# Reading an antibody interface on a DUF2442 protein, mutation by mutation

The target is a DUF2442 domain-containing protein from Saprospiraceae, and the sequence here may cover just one domain of it. The binding site is made mostly of strands and loops, with exposed backbone sitting among hydrophobic and charged side chains. The binder is an antibody Fv.

Target sequence: MELIWLIKVEYVEDYKLKLFFNDNTIGIVDLRASFHGPIFEPLKEIEYFRKFKLNSWTVEWPNGADFSPEFLHSLAVQNKVELVNK

Starting design: VH: QVQLVQSGGEVKKPGASVKVSCKASGYTDTKTPTSWVRQAPGQGLEWMGWIFPKYGKTKYAQKVQGRVSMTIDTHTSTANMELRSLRSDDTAVYYCAKEKETDYYEMDGGSLDVWGQGTTVTVSS VL: DVVMTQSPLSLPVTLGQPASISCRSSQSLELFEEFNFLSWFQQRPGQSPRRLIYKASDRDSGVPDRFSGSGSGTDFTLKISRVEAEDVGVYYCMQNLNRSVTFGGGTKVEIK

All structures and outcomes here are model predictions, so experiments might tell a different story. Binder residues carry a VH or VL label, numbered sequentially along each chain. Every candidate is built from the best design so far and compared with it.

## 1. VH Tyr105Thr

Would you keep VH Tyr105Thr or drop it? Either would do, as predicted binding doesn't shift.

In CDR-H3, the tyrosine makes a backbone-to-backbone hydrogen bond with target Val9 and rests against target Phe52. Threonine does the same, which suggests the large ring is dispensable. The starting design stays in place.

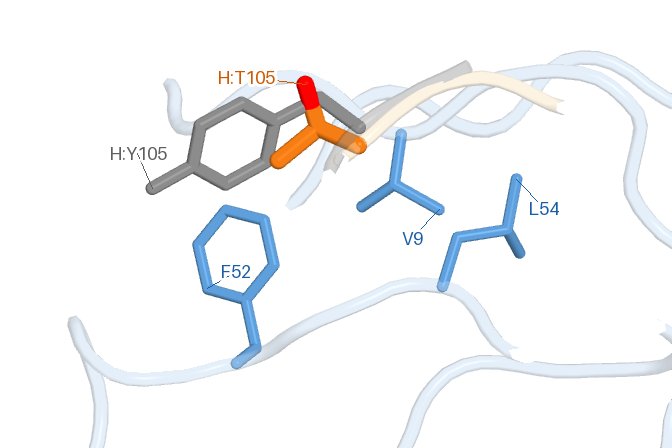
VH Tyr105Thr beside target Val9, Phe52 and Leu54, with the old side chain gray, the new one orange and the target's residues blue. Throughout, dashed lines are the polar contacts of just the one model drawn; only those that persist from model to model count as bonds in the text.

## 2. VH Phe52Tyr and VH Glu101Pro

Would VH Phe52Tyr with VH Glu101Pro make the binder better? Probably not; predicted binding looks unchanged.

In CDR-H2, tyrosine preserves the phenylalanine's packing against target Ser56 and Trp57 and adds a hydrogen bond to the Ser56 backbone. VH position 101, in CDR-H3, has no lasting contact before or after. A new hydrogen bond must displace bonds to water, which may be why the pair gains nothing. Neither mutation is kept.

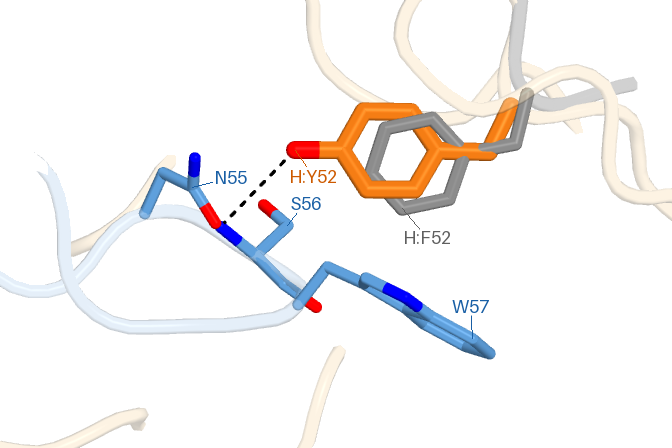
VH Phe52Tyr with target Asn55, Ser56 and Trp57.

## 3. VH Phe52Leu

Is VH Phe52Leu likely to hurt the interaction? No, the prediction is that it helps.

Leucine stays against target Trp57 but gives up the phenylalanine's contact with target Ser56. A smaller hydrophobic side chain may fit more comfortably beside the tryptophan, though the contacts alone don't explain the gain. This becomes the best design so far.

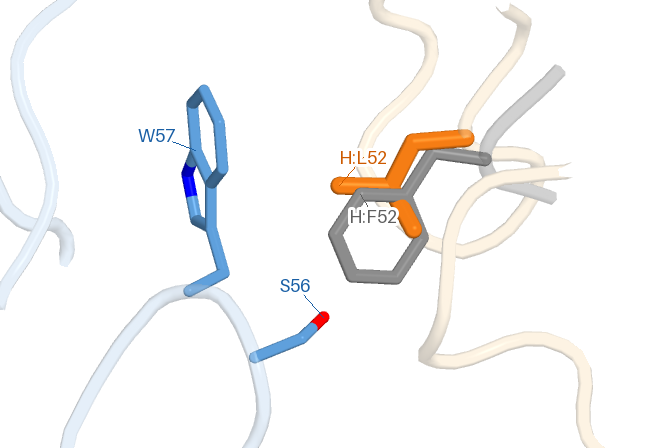
VH Phe52Leu next to target Ser56 and Trp57.

## 4. VH Thr102Asn and VH Tyr104Gly

Would you keep or drop the CDR-H3 pair VH Thr102Asn and VH Tyr104Gly? Keep it; modelled binding improves.

The threonine only grazes target Leu54, whereas asparagine hydrogen-bonds to that residue's backbone and lies against target Asn55. Glycine retains the tyrosine's backbone bond with target Leu54 but loses its packing on target Lys53, which VH Tyr105 picks up. The loop may settle better against the target, although neither mutation can take the credit alone. Both carry forward.

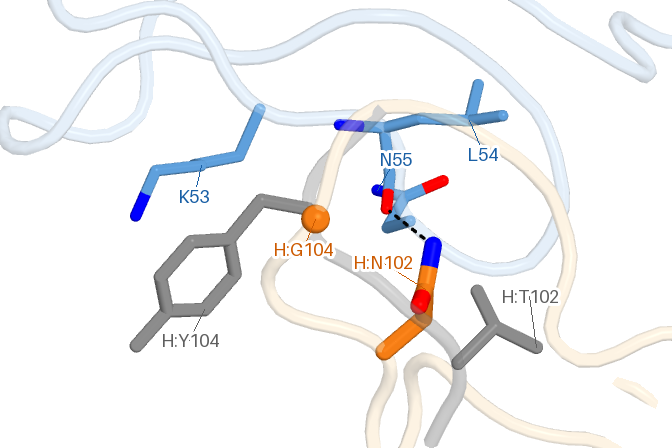
VH Thr102Asn and VH Tyr104Gly alongside target Lys53, Leu54 and Asn55.

## 5. VH Met107Pro

Would VH Met107Pro improve the binder? Probably not; computed binding stays about level.

This CDR-H3 methionine touches target Ile7 and shares a backbone hydrogen bond with it. Proline, which has no amide hydrogen to donate, keeps only the packing. VH Asn102 also loses its bond to target Leu54. The contacts don't show why these losses cost so little, and methionine stays.

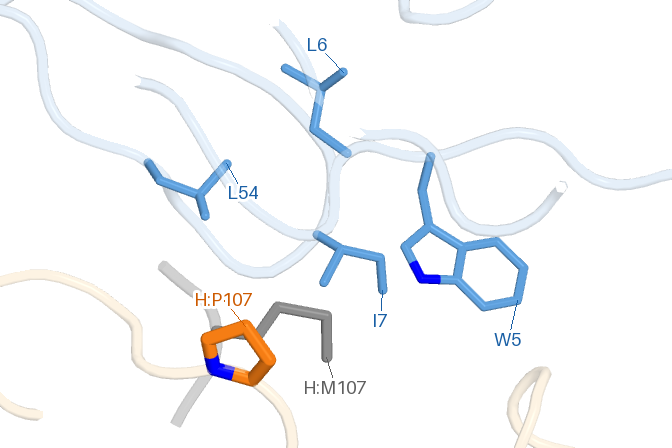
VH Met107Pro with target Trp5, Leu6, Ile7 and Leu54.

## 6. VL Val101Leu

Should we expect VL Val101Leu to harm binding? No, the predicted interaction stays much the same.

Neither side chain makes a steady target contact from this CDR-L3 position, so the extra carbon presumably has little to offer. Some contacts around target Ser56 reshuffle, and the mutation is left behind.

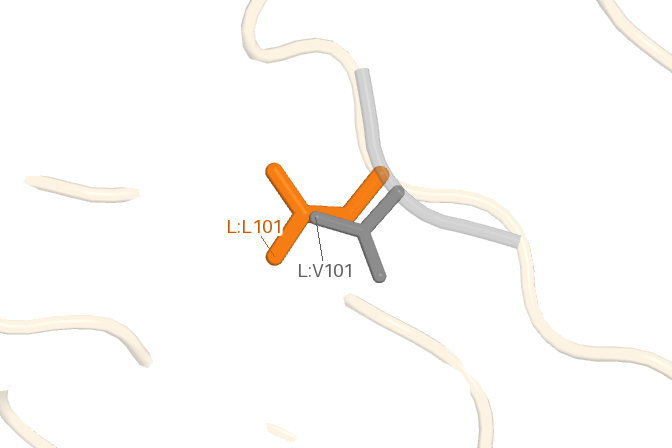
VL Val101Leu, with no target residue near enough to draw.

## 7. VH Trp50Tyr and VH Leu52Ile

Is the variant with VH Trp50Tyr and VH Leu52Ile one to keep or drop? Drop it; predicted binding suffers badly.

The tryptophan packs against target Leu3, which tyrosine hardly reaches. Isoleucine still meets target Trp57, as leucine does. Nearby, VH Tyr55 loses its hydrogen bonds to target Asn55 and Asp66 and its contact with target Thr58. The smaller ring, the branching close to the backbone, or both may shift CDR-H2 out of position.

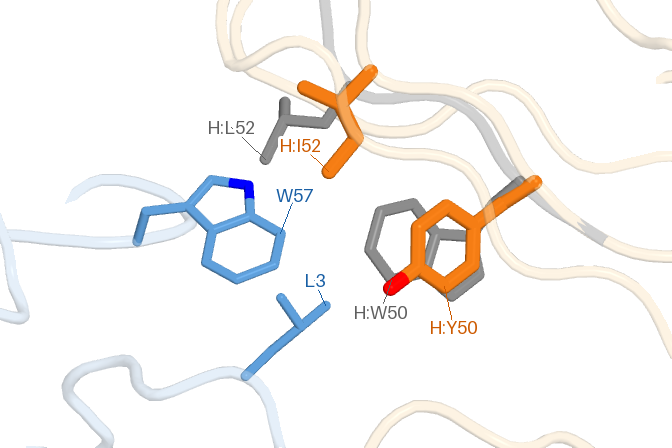
VH Trp50Tyr and VH Leu52Ile with target Leu3 and Trp57.

## 8. VH Thr58Ser and VL Asp60Ala

Would VH Thr58Ser with VL Asp60Ala make a better binder? Probably, yes, according to the prediction.

Neither original residue holds a contact with the target. The new CDR-H2 serine just brushes target Leu3, and the CDR-L2 alanine remains out of touch. Elsewhere, VL Asn98 gains a hydrogen bond to target Asn22, VL Leu31 meets target Asn24, and contacts at target Ser56 rearrange. The benefit is probably indirect and can't be assigned to either mutation. Both join the best design so far.

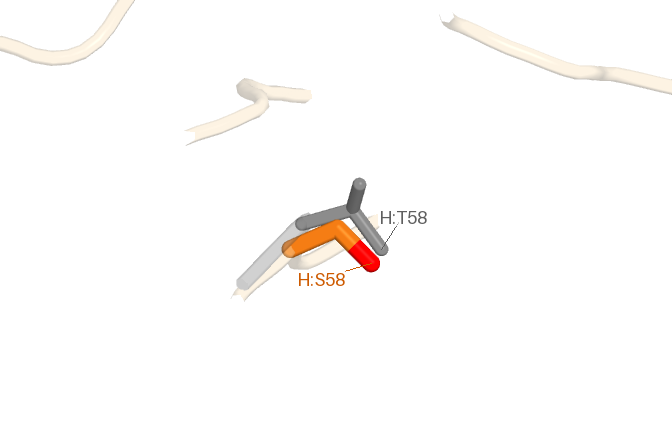
VH Thr58Ser, with no target residue close enough to show.

## 9. VH Tyr105Thr and VL Asp58Asn

Are VH Tyr105Thr and VL Asp58Asn likely to weaken the interaction? No, it is expected to hold steady.

Threonine keeps the tyrosine's backbone bond to target Val9 and its contact with target Phe52, but lets go of target Lys53. The CDR-L2 mutation removes a charge at a position with no stable contact in either form. VH Glu106 gains a salt bridge to target Lys8, without a net benefit. The pair is not adopted.

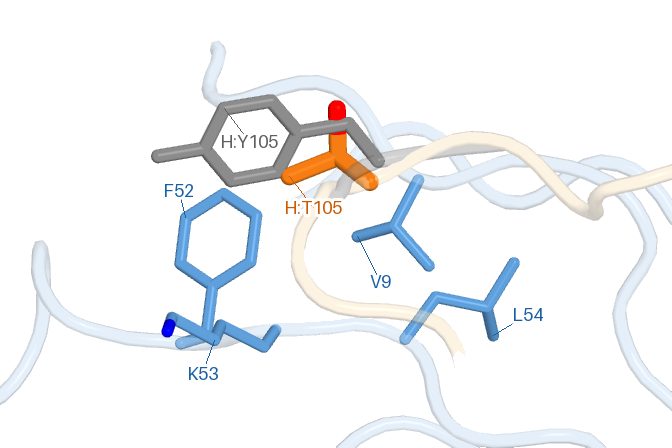
VH Tyr105Thr near target Val9, Phe52, Lys53 and Leu54.

## 10. VH Asn102Thr and VH Gly104Thr

Would you keep VH Asn102Thr plus VH Gly104Thr, or drop them? It hardly matters; modelled binding doesn't move.

Back at VH position 102, threonine touches target Asn55 but lacks the asparagine's hydrogen bond to target Leu54. At VH position 104, the backbone bond to target Leu54 survives. So neither asparagine nor glycine appears essential, and the earlier gain might owe something to shedding the bulky tyrosine. The best design so far stands.

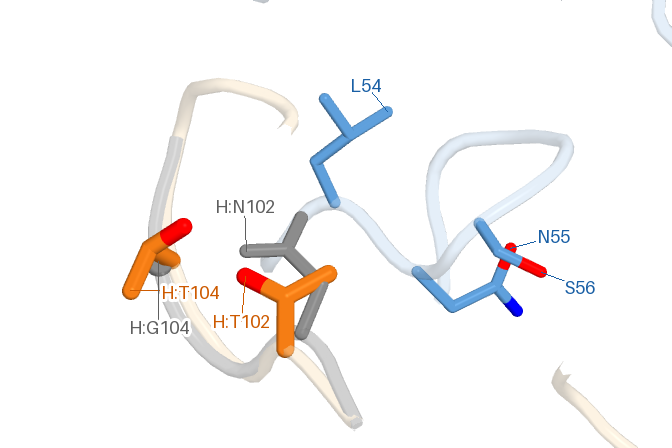
VH Asn102Thr and VH Gly104Thr with target Leu54, Asn55 and Ser56.

## 11. VH Tyr105Thr and VH Met107Pro

Would combining VH Tyr105Thr and VH Met107Pro help? Probably not; the prediction looks about the same.

The backbone bonds to target Val9 and Ile7 disappear, along with packing on target Lys53. Threonine still touches target Phe52, while proline meets target Ile7 and now Leu54 too. Packing may compensate for the lost bonds, but this stretch of CDR-H3 is more forgiving than its contacts suggest. Neither mutation goes forward.

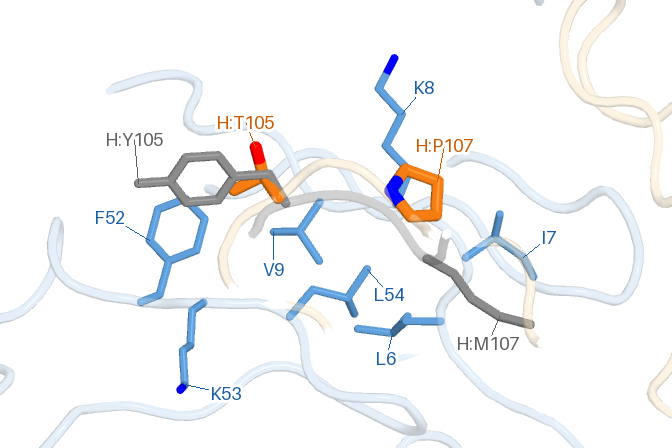
VH Tyr105Thr and VH Met107Pro facing target Ile7, Lys8, Val9, Phe52, Lys53 and Leu54.

## 12. VH Tyr55Phe and VH Tyr105Lys

Could VH Tyr55Phe with VH Tyr105Lys hurt the interaction? Yes, it is predicted to weaken.

In CDR-H2, phenylalanine preserves the packing on target Trp57 and Thr58, but without a hydroxyl it loses the hydrogen bonds to target Asn55 and Asp66. Lysine keeps the links to target Val9 and Phe52 and loses target Lys53, as threonine can without penalty. That points toward the missing hydroxyl, though a positive charge near target Lys53 could also contribute. The pair is discarded.

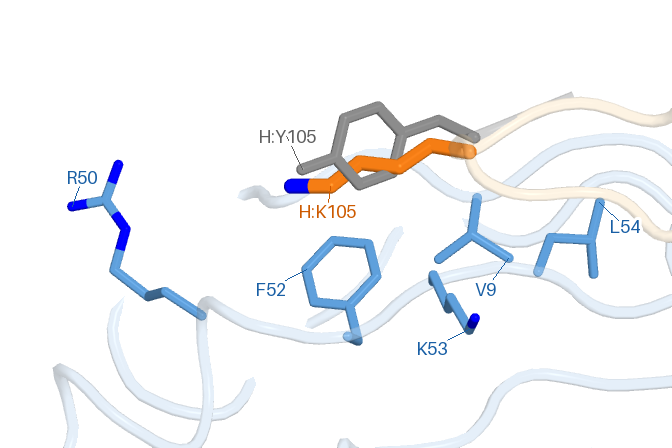
VH Tyr105Lys with target Val9, Arg50, Phe52, Lys53 and Leu54.

## 13. VH Tyr105Thr

Would you keep or drop VH Tyr105Thr alone on the best design so far? Either way, computed binding is about equal.

The backbone bond to target Val9 and the packing on target Phe52 persist, and only the target Lys53 contact goes. With no other mutation involved, this suggests that contact is worth little. Tyrosine remains.

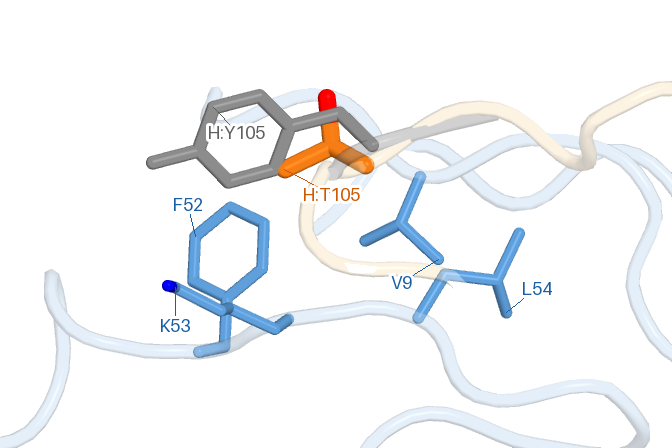
VH Tyr105Thr beside target Val9, Phe52, Lys53 and Leu54.

## 14. VH Tyr55Ser

Would VH Tyr55Ser make the binder better? Probably not; predicted binding looks far worse.

The tyrosine hydrogen-bonds to target Asn55 and Asp66 while packing against target Trp57 and Thr58. Serine holds none of these contacts, and VH Lys57 also slips off target Trp57. Serine has a hydroxyl too, but apparently needs the ring's reach and surface to do the same job. Tyrosine stays.

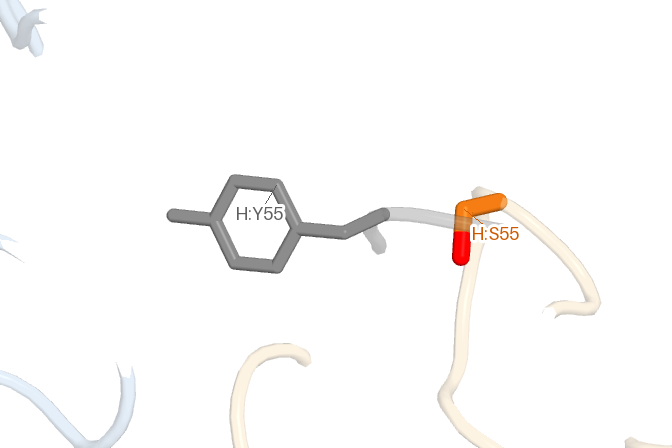
VH Tyr55Ser, with the old binder laid onto the new pose and no target residue near enough to draw.

## 15. VH Lys59Val and VH Glu106Ile

Are VH Lys59Val and VH Glu106Ile likely to hurt? Yes, modelled binding gets worse.

In CDR-H2, lysine and valine alike only skim target Leu3. In CDR-H3, isoleucine lies against target Lys8 as glutamate does, but cannot offer an opposite charge. Losing that attraction is a plausible cause, although the salt bridge appears only in some designs and the valine may share the blame. Both mutations are dropped.

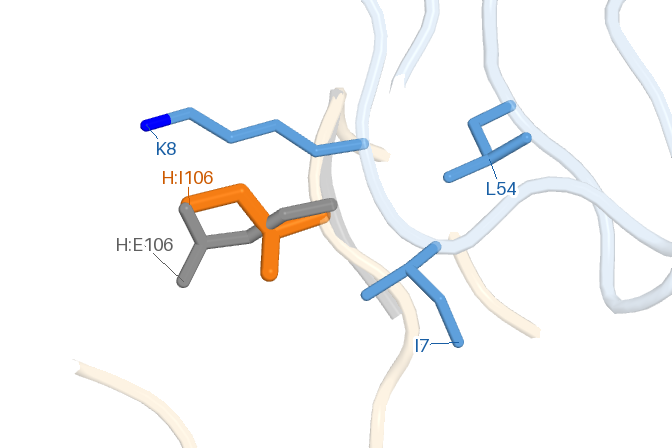
VH Glu106Ile with target Ile7, Lys8 and Leu54.

## What this target wants

The best design overall is candidate 8, carrying VH Phe52Leu, VH Thr58Ser, VH Thr102Asn, VH Tyr104Gly and VL Asp60Ala. It is predicted to bind far better than the start, with a confidently modelled interface.

Final design: VH: QVQLVQSGGEVKKPGASVKVSCKASGYTDTKTPTSWVRQAPGQGLEWMGWILPKYGKSKYAQKVQGRVSMTIDTHTSTANMELRSLRSDDTAVYYCAKEKENDGYEMDGGSLDVWGQGTTVTVSS VL: DVVMTQSPLSLPVTLGQPASISCRSSQSLELFEEFNFLSWFQQRPGQSPRRLIYKASDRASGVPDRFSGSGSGTDFTLKISRVEAEDVGVYYCMQNLNRSVTFGGGTKVEIK

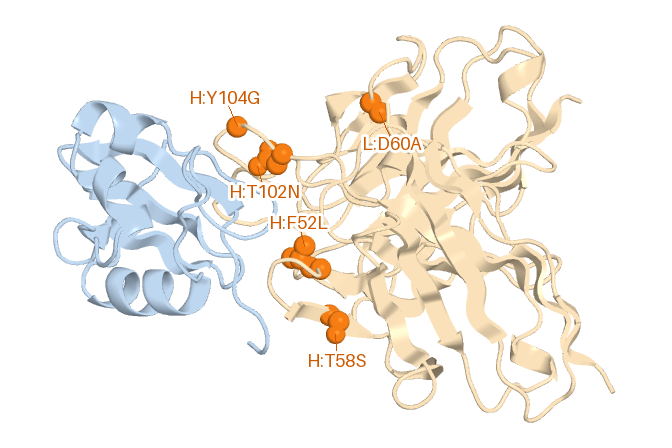
The final complex, with the target pale blue, the binder pale orange and side chains that differ from the start as orange spheres.

The predictions most clearly favor tyrosine at VH position 55, with its ring against target Trp57 and Thr58 and its hydroxyl available to target Asn55 and Asp66. Beside it, they prefer leucine to phenylalanine at VH position 52, with VH Trp50 covering target Leu3 and Trp57.

CDR-H3 follows the target's backbone at Leu54, Val9 and Ile7 and accepts varied side chains: glycine or threonine at VH position 104, tyrosine or threonine at 105, and methionine or proline at 107. Glutamate looks the safer choice at VH position 106, facing target Lys8.

Other contacts go untested by mutation. VL Phe32, Phe35 and Phe37 gather around target Ile7, and VL Arg99 meets target Trp5 and Ser56. Salt bridges join VH Lys31 to target Glu60, VH Lys57 to target Glu70, and VL Glu34 to target Lys8.

Above all, the predictions argue against stripping the ring from VH Tyr55 or pairing VH Trp50Tyr with VH Leu52Ile. They also disfavor VH Tyr55Phe with VH Tyr105Lys, and VH Lys59Val with VH Glu106Ile.